# Mutating a nanobody against an MqsR family toxin

The target was a type II toxin-antitoxin system MqsR family toxin from Anaerovibrio.

Target sequence: MPKVMDKYTPTYNLDSFKKSKYGIKQSALFGAAAMGFELKDILQAVDSMLPEHFYKSMTSYQNYQIWQDVYHVPYKGYLIYIKFVQGTITEFDLISFKEK

Starting nanobody, numbered sequentially along the chain: DVQLVESGGGSVQAGGSLRLSCAASGKTLRDFAIGWFRQAPGKEREGVAAGIWLVGMTYYADSVKGRFTVSLDNAENTVYLQMNSLKPEDTALYYCAAQDLDIVYIDDPDKYQYWGQGTQVTVSS

This is the structural model for those sequences.
């Protein structure tokens, strides 16, 4: 059965993302650094993601066919906006990591 | 291109310390993600530590956390790996490697474009 792509349903399997050797885009690195976080905080926040943290799926401005999943993740007293997408080299890229 | 040269390896008794150096020519290491990897005989190459100084971040494998420290001397264009409380399990050939900062893959050696020749660390009991 073809998968329906919409903003109310995760496009990607969360567990697959969490277990992957995902890439971290520079935008996510700067977002975490602005919060005073280290690289381990990115990894730990991703490890703590749960399906109930899902917020929405969305397309990019430049490619309407590429969906991105957004989660709102509690971590160390923050609520963190985490966005990831299918990767170009590996399975997934973490593209946003910032305070909601 | 960047060219990387490791140094500082050697033999040490368990509990000892060594400092590895990764000197670069060609380009400024501050503009890269720098990883330290190691490979013991018969094992896969594994990530040990990494630094991304443009954003002030570091990473350490669980097996070395608290014992190893990565740092950058920007003036000397050299990254250091300070290795304390060394164990026989730390015995390996140690490599430094660099990857561009567009998308960073912390612990994947296949994503690092530039590699040094390696420096041997041997820890005896």
């Amino acid at each position: 059965m073809p998968k329906v792509m919409d903003k109310y349903t995760p496009t990607y399997n969360l567990d697959s993302f969490k277990k992957s050797k995902y890439g971290i885009k520079q935008s996510a690195l700067f977002g975490a650094a602005a919060m005073g976080f280290e690289l381990k905080d990115i990894l730990q926040a991703v490890d703590s993601m749960l399906p109930e943290h899902f917020y929405k799926s969305m397309t990019s401005y430049q490619n309407y066919q590429i969906w991105q999943d957004v989660y709102h993740v509690p971590y160390k007293g923050y609520l963190i906006y985490i966005k990831f997408v299918q990767g170009t080299i590996t399975e997934f890229d973490l593209i946003s990591f910032k305070e909601k | 291109d960047v060219q990387l040269v490791e140094s500082g390896g050697g033999s040490v008794q368990a509990g000892g310390s060594l400092r590895l150096s990764c000197a670069a020519s060609g380009k400024t290491l501050r503009d890269f993600a720098i990883g330290w990897f190691r490979q013991a005989p018969g094992k896969e190459r594994e990530g040990v530590a990494a630094g991304i100084w443009l954003v002030g971040m570091t990473y350490y494998a669980d097996s070395v956390k608290g014992r190893f420290t990565v740092s950058l001397d920007n003036a000397e264009n050299t990254v250091y790996l300070q290795m304390n409380s060394l164990k026989p399990e730390d015995t390996a050939l140690y490599y430094c490697a660099a990857q561009d900062l567009d998308i960073v893959y912390i612990d994947d050696p296949d994503k690092y474009q530039y590699w040094g020749q390696g420096t041997q660390v041997t820890v005896s009991s």

All structures and binding outcomes here were computed, not measured.

## Round 1

The first mutation was glycine 56 to threonine, in the binder's CDR2, where glycine only grazed the target's Glu38. It seemed not to matter for predicted binding, so the starting design remained the baseline, the best design so far. Thr56 made no lasting contact, which probably explained the indifference.

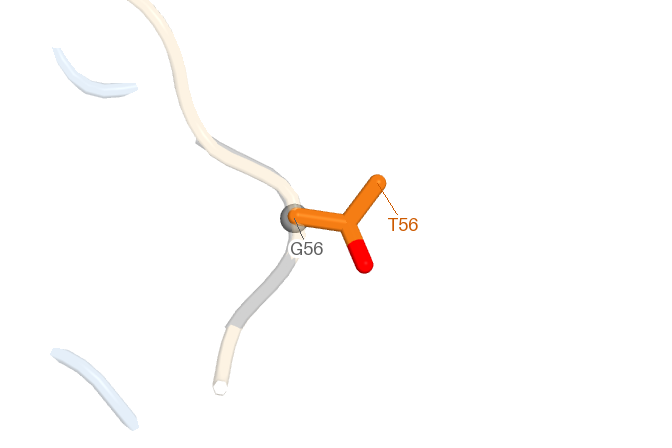
Glycine 56 to threonine, with the old side chain gray, the new one orange and no target residues (otherwise blue) close enough to draw. Only one of the repeated predictions is pictured each time, with dashes for its possible hydrogen bonds; the text counts only contacts that most of the models share.

## Round 2

In CDR3, isoleucine 103 went to threonine and tyrosine 105 to phenylalanine. Ile103 had rested on the target's Gly23 and Lys25, and Tyr105 on its Tyr22, Gly23 and Thr90.

With these mutations, the binder was expected to bind about as tightly, and the baseline stood. Both residues kept their partners, suggesting that the tyrosine hydroxyl was dispensable. Thr103 added a hydrogen bond to Lys25, while the binder's Asp102 traded a backbone hydrogen bond with the target's Gln26 for a salt bridge to Lys25.

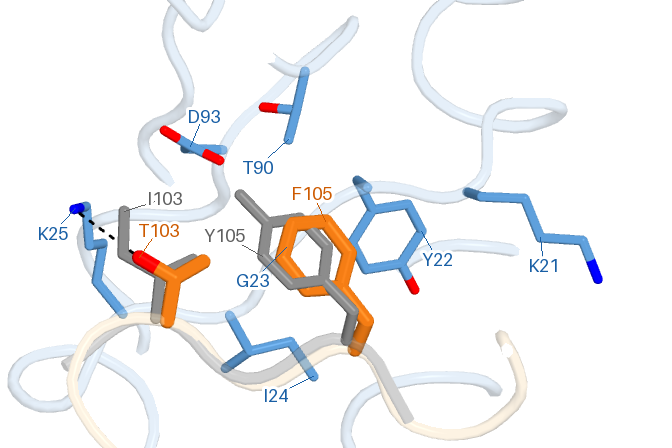
Isoleucine 103 to threonine and tyrosine 105 to phenylalanine, beside target residues 21 to 25, Thr90 and Asp93.

## Round 3

Isoleucine 52, a CDR2 residue touching the target's helical Leu29 and Leu39, was changed to asparagine. Judged against the baseline, this greatly diminished predicted binding and was dropped. The variant could not be placed reliably on the target, probably because two leucines offer a polar amide no hydrogen-bonding partners to replace water.

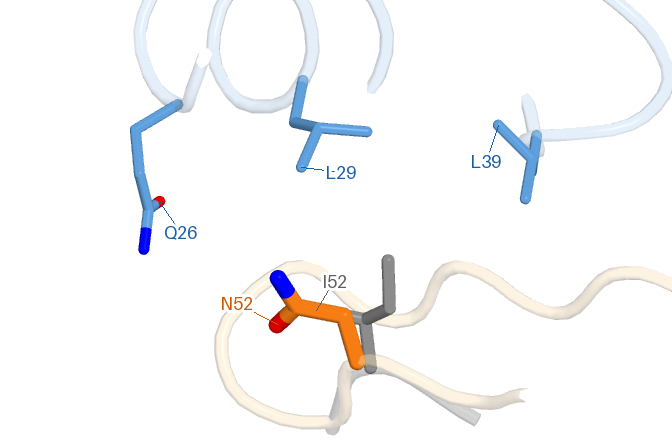
Isoleucine 52 to asparagine, near the target's Gln26, Leu29 and Leu39.

## Round 4

This round combined tyrosine 59 to tryptophan, valine 104 to isoleucine and tyrosine 105 to methionine. Tyr59, in CDR2, had touched the target's Leu39 and Leu43. Val104 had paired its backbone with the target's Ile24 and touched Leu29, while Tyr105 lay against Tyr22, Gly23 and Thr90.

When these were introduced, predicted binding was essentially unchanged, and the baseline stayed. Trp59 touched only Leu39, and Met105 lay against the target's Lys21 and Thr90. Ile104 preserved both of valine's interactions, as might be expected of a similarly branched hydrophobic residue.

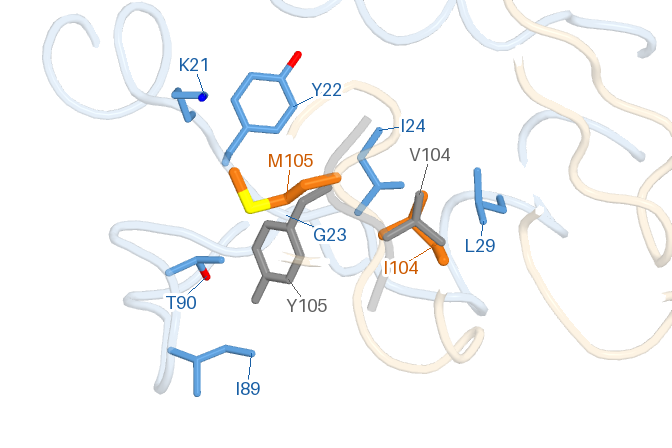
Valine 104 to isoleucine and tyrosine 105 to methionine, with target residues including Lys21, Ile24, Leu29 and Thr90.

## Round 5

In CDR2, valine 55 became tyrosine and methionine 57 became isoleucine. Val55 had touched the target's Leu29 and Phe30, and Met57 had reached among its Leu29, Ala32, Ala33, Glu38 and Leu39.

In this variant, predicted recognition was poorer, and it was set aside. No trustworthy complex emerged. Tyrosine may have been too bulky, or branched isoleucine unable to follow methionine's flexible path; the round could not separate the two.

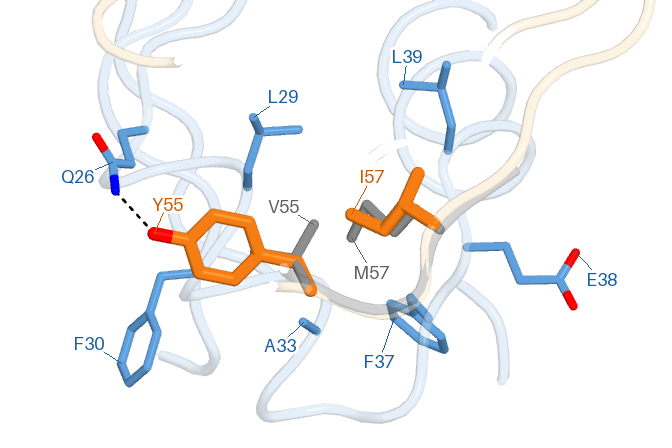
Valine 55 to tyrosine and methionine 57 to isoleucine, near the target's Leu29, Phe30, Ala33 and Leu39.

## Round 6

The mutations were valine 55 to alanine, isoleucine 103 to glutamate and tyrosine 105 to phenylalanine. The old residues had touched, respectively, the target's Leu29 and Phe30, its Gly23 and Lys25, and its Tyr22, Gly23 and Thr90.

This variant was predicted to bind about as tightly as the baseline, which was retained. Ala55 and Phe105 kept those contacts, though the binder's Val104 lost Leu29. Glu103 formed a salt bridge with Lys25 but also approached the target's Asp93, so attraction and repulsion may have cancelled.

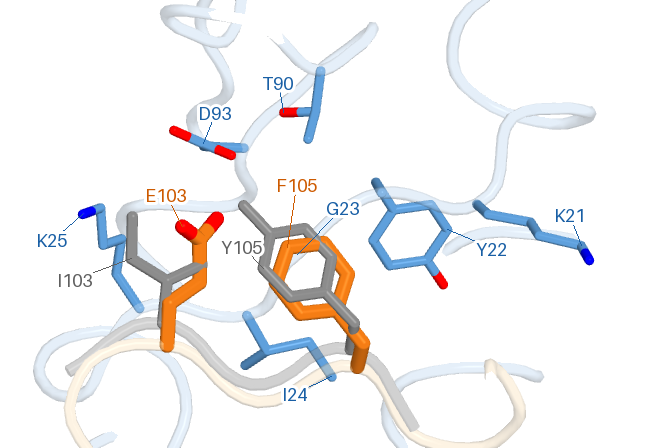
Isoleucine 103 to glutamate and tyrosine 105 to phenylalanine, with the target's Tyr22, Gly23, Lys25 and Asp93.

## Round 7

Methionine 57 went to phenylalanine, isoleucine 103 to aspartate and tyrosine 105 to phenylalanine. Met57 had sat between the target's Leu29 and Leu39, while the other two lay along its Tyr22 to Lys25 stretch.

The combination seemed to hurt predicted binding severely and was discarded. Its position on the target was uncertain. Phe105 had been tolerated twice, so suspicion fell on a rigid ring crowding methionine's site, or on Asp103 bringing negative charge near the target's Asp93.

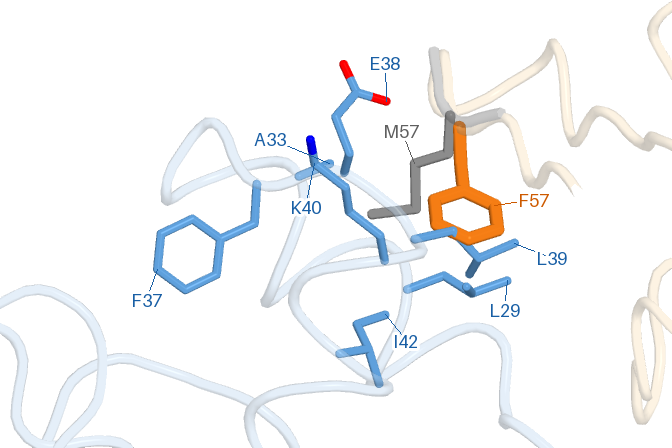
Methionine 57 to phenylalanine, overlaid on the baseline's pose, among the target's Leu29, Ala33, Phe37, Leu39 and Ile42.

## Round 8

Next came tyrosine 59 to alanine, isoleucine 103 to tyrosine and, also in CDR3, aspartate 108 to threonine. Tyr59 had touched the target's Leu39 and Leu43, Ile103 its Gly23 and Lys25, and Asp108 had just brushed its Lys21.

With all three, the binder was expected to bind about as tightly, leaving the baseline in place. Ala59 still touched Leu39, Tyr103 lay against the target's Lys25 and Asp93, and Thr108 remained marginal. Since both alanine and tryptophan had been accommodated at 59, size there seemed to matter little.

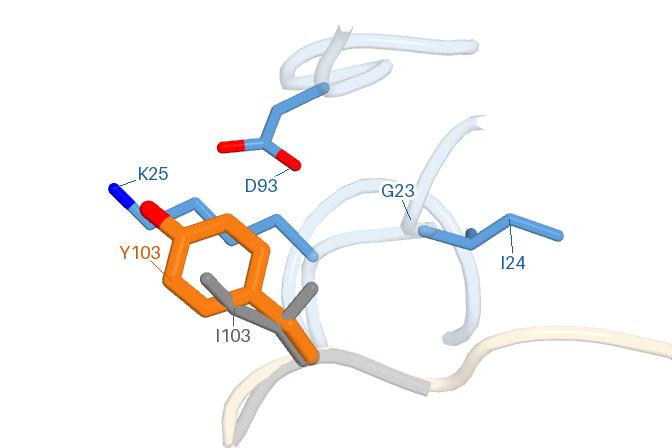
Isoleucine 103 to tyrosine, beside the target's Gly23, Ile24, Lys25 and Asp93.

## Round 9

Glycine 56 became aspartate and isoleucine 106 became valine. Gly56 had grazed the target's Glu38, while Ile106, in CDR3, had touched its Ile24, Leu39 and Leu43.

Judged against the baseline, the pair improved predicted binding and became the new baseline. Asp56 had no steady partner, and Val106 retained only Leu39. Elsewhere, the binder's Val55 gained the target's Ala33 and its Asp108 settled against Lys21, while its Thr58 lost a backbone hydrogen bond to Glu38. The smaller valine may have let the loops reseat, but the contacts did not clearly explain the gain or assign it to either mutation.

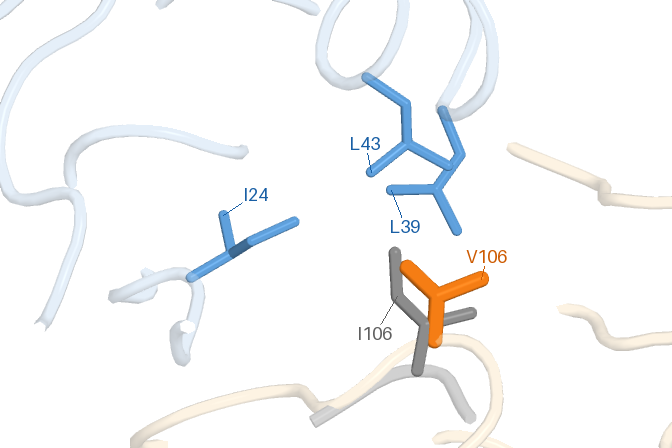
Isoleucine 106 to valine, with the target's Ile24, Leu39 and Leu43.

## Round 10

Tyrosine 105, lying against the target's Tyr22, Gly23 and Thr90, was changed to isoleucine. When this was introduced, predicted binding weakened, so tyrosine stayed. No dependable binding arrangement was found. Phenylalanine and methionine had been tolerated in earlier combinations, which suggested that isoleucine was too short, or branched too near the backbone, to cover this surface.

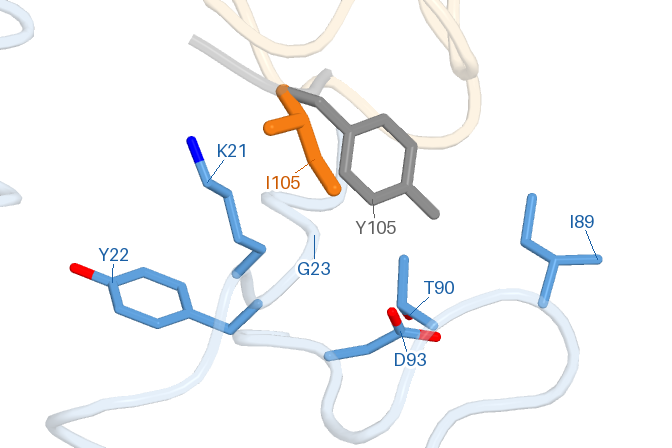
Tyrosine 105 to isoleucine, near the target's Lys21, Tyr22, Gly23 and Thr90.

## Round 11

Leucine 101, in CDR3, became proline. In the baseline it made only glancing contact with the target's Gln26. In the proline variant, predicted recognition was poorer, and leucine was kept.

Pro101 brushed Gln26 much as before, and the binder's Val55 exchanged the target's Ala33 for Leu29. These shifts explained little, though proline's ring may have constrained the neighbouring backbone, which paired with the target.

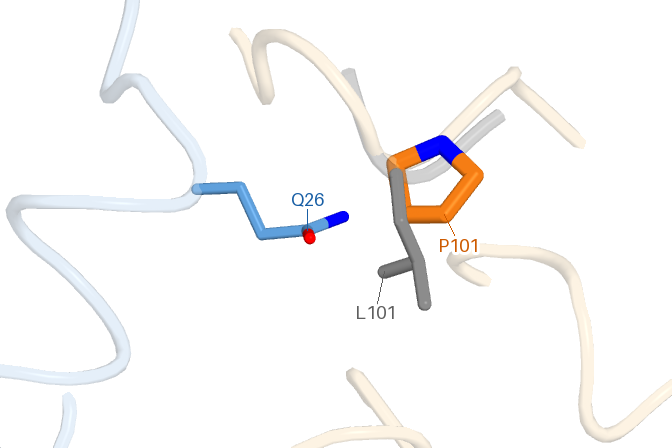
Leucine 101 to proline, beside the target's Gln26.

## Round 12

In CDR2, isoleucine 52 went to leucine and threonine 58 to alanine. In this baseline, Ile52 touched the target's Leu29, and Thr58 only skimmed its Leu39.

The variant was predicted to bind far less tightly and was not kept. It yielded no credible complex. Leucine is as hydrophobic as isoleucine, so position 52 may have required a particular shape, although the loss of threonine could also have been responsible.

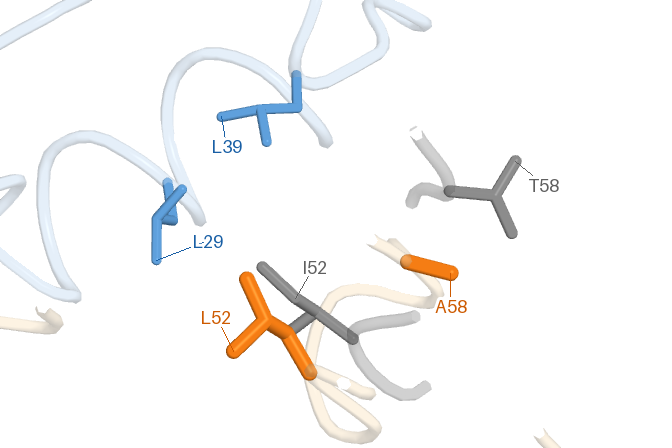
Isoleucine 52 to leucine and threonine 58 to alanine, with the target's Leu29 and Leu39.

## Round 13

Isoleucine 103, resting on the target's Gly23 and Lys25, became tryptophan. This seemed to hurt predicted binding, and the baseline held. The binder's placement became unreliable. The position had accepted threonine, glutamate and even tyrosine alongside other mutations, so the wider double ring may have exceeded the available room.

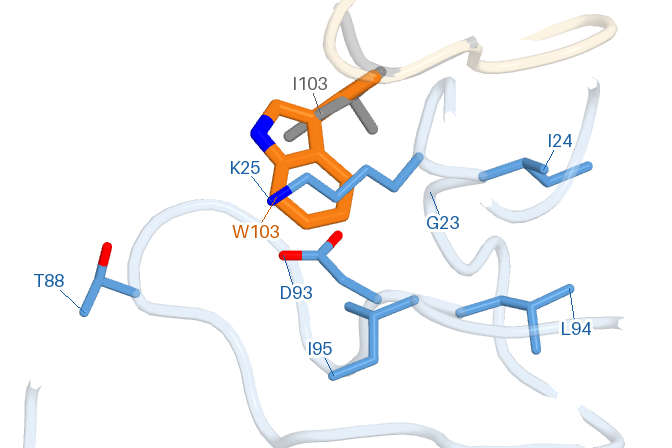
Isoleucine 103 to tryptophan, near target residues including Gly23, Lys25, Thr88 and Asp93.

## Round 14

Aspartate 100, a CDR3 residue with no consistent target contact, became glycine. With this mutation, the binder was expected to bind more tightly, and it became the baseline.

Gly100 made no steady contact either, but the binder's Ile52 regained the target's Leu39, and Thr58 recovered its backbone hydrogen bond to Glu38. The effect was presumably indirect, with extra flexibility or the removal of a charge letting the loops settle.

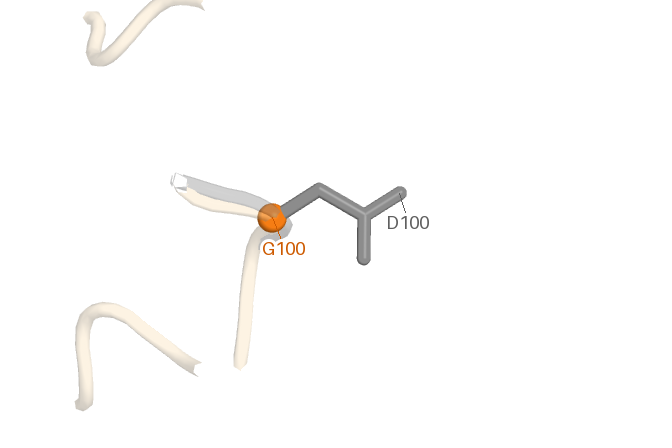
Aspartate 100 to glycine, with no target residue close enough to draw.

## Round 15

This round joined arginine 30 to phenylalanine in CDR1 with aspartate 108 to tyrosine and glutamine 113 to aspartate in CDR3. Of the old residues, only Asp108 reached the target, lightly touching Lys21.

Judged against the baseline, the trio improved predicted binding and was carried forward. Tyr108 lay against Lys21, while the new residues at 30 and 113 made no steady contact. The binder's Tyr105 exchanged the target's Thr90 for Lys21, and Val106 gained the target's Leu43. Aromatic rings can pack well along lysine's hydrocarbon chain, a plausible reason, though no mutation was tested alone.

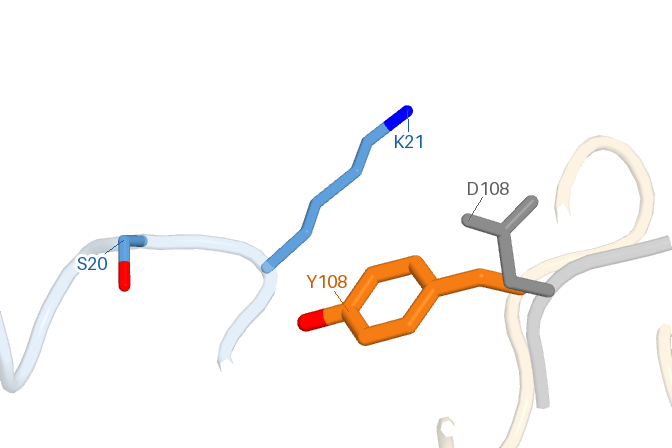
Aspartate 108 to tyrosine, beside the target's Ser20 and Lys21.

## Round 16

The mutations were aspartate 56 to glycine, methionine 57 to leucine and tyrosine 108 to aspartate. Asp56 had grazed the target's Glu38, and Tyr108 had lain against its Lys21. Met57 had touched its Leu29, Ala32, Ala33, Glu38, Leu39 and Ile42.

When these were introduced, predicted binding weakened greatly, and the baseline was retained. Leu57 lost Ala32, Leu39 and Ile42, Asp108 hardly reached Lys21, and Gly56 had no steady partner. The binder's Ile52, Val55 and Thr58 also lost contacts. Leucine probably could not reach as deep as methionine, but the two reversions may have contributed.

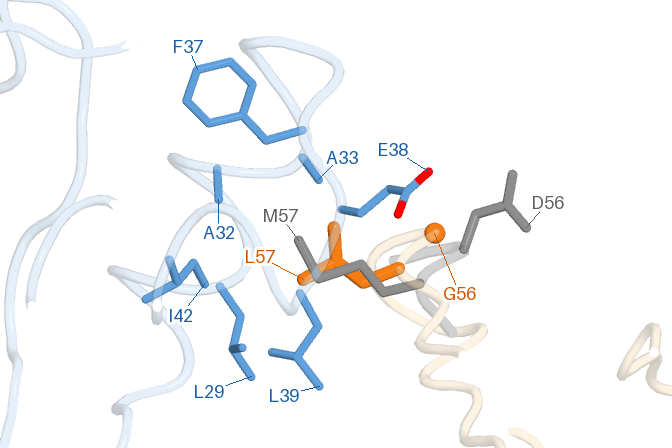
Aspartate 56 to glycine and methionine 57 to leucine, with target residues including Leu29, Ala32, Glu38, Leu39 and Ile42.

## Round 17

Isoleucine 52 went to valine, valine 104 to threonine and tyrosine 105 to tryptophan. Ile52 had touched the target's Leu29 and Leu39, Val104 its Ile24 backbone and Leu29, and Tyr105 its Lys21, Tyr22 and Gly23.

In this variant, predicted recognition was far poorer, and it was dropped. No convincing complex was obtained. A shorter residue at 52 and a hydroxyl at 104 could both have spoiled the packing around Leu29, or tryptophan may have crowded its site.

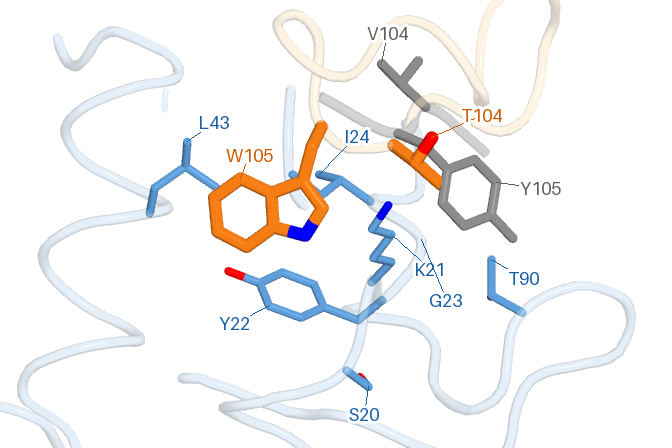
Valine 104 to threonine and tyrosine 105 to tryptophan, near the target's Lys21, Tyr22, Gly23 and Ile24.

## The final design and what the target favored

The best design came from round 15: DVQLVESGGGSVQAGGSLRLSCAASGKTLFDFAIGWFRQAPGKEREGVAAGIWLVDMTYYADSVKGRFTVSLDNAENTVYLQMNSLKPEDTALYYCAAQGLDIVYVDYPDKYDYWGQGTQVTVSS

It carried Phe30, Asp56, Gly100, Val106, Tyr108 and Asp113. It was predicted to bind far better than the start, with a confidently modelled interface.

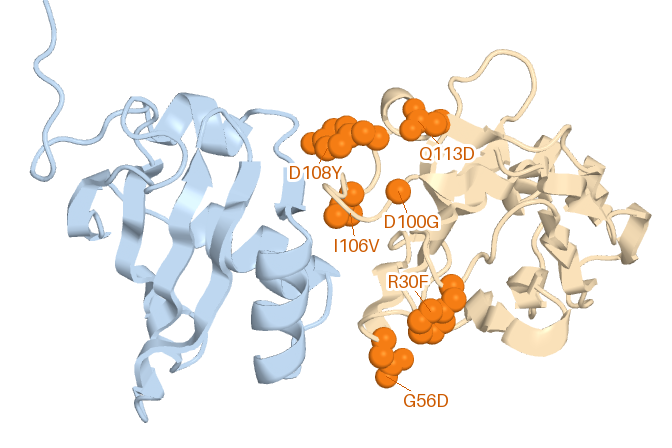
The final complex, with the target pale blue, the binder pale orange and the side chains that differ from the start as orange spheres.

The predictions favored hydrophobic cover over the target's helical Leu29, Phe30, Leu39 and Leu43, supplied by the binder's Ile52, Leu54, Val55, Met57, Val104 and Val106. Isoleucine at 52 and long, flexible methionine at 57 looked the most important to preserve. Every variant replacing either fared worse, although only asparagine at 52 was tested alone.

They also favored backbone hydrogen bonds from the binder's Asp102 and Val104 to the target's Gln26 and Ile24, and tyrosines at 105 and 108 around the target's Lys21, which formed a salt bridge with the binder's Asp110. Glycine at 100 helped without steady contact, while positions 59 and 103 accepted varied side chains. The predictions argued against a polar residue at 52, proline at 101, tryptophan at 103 and isoleucine at 105, and showed no net benefit in variants that added polar contacts to the target's Lys25.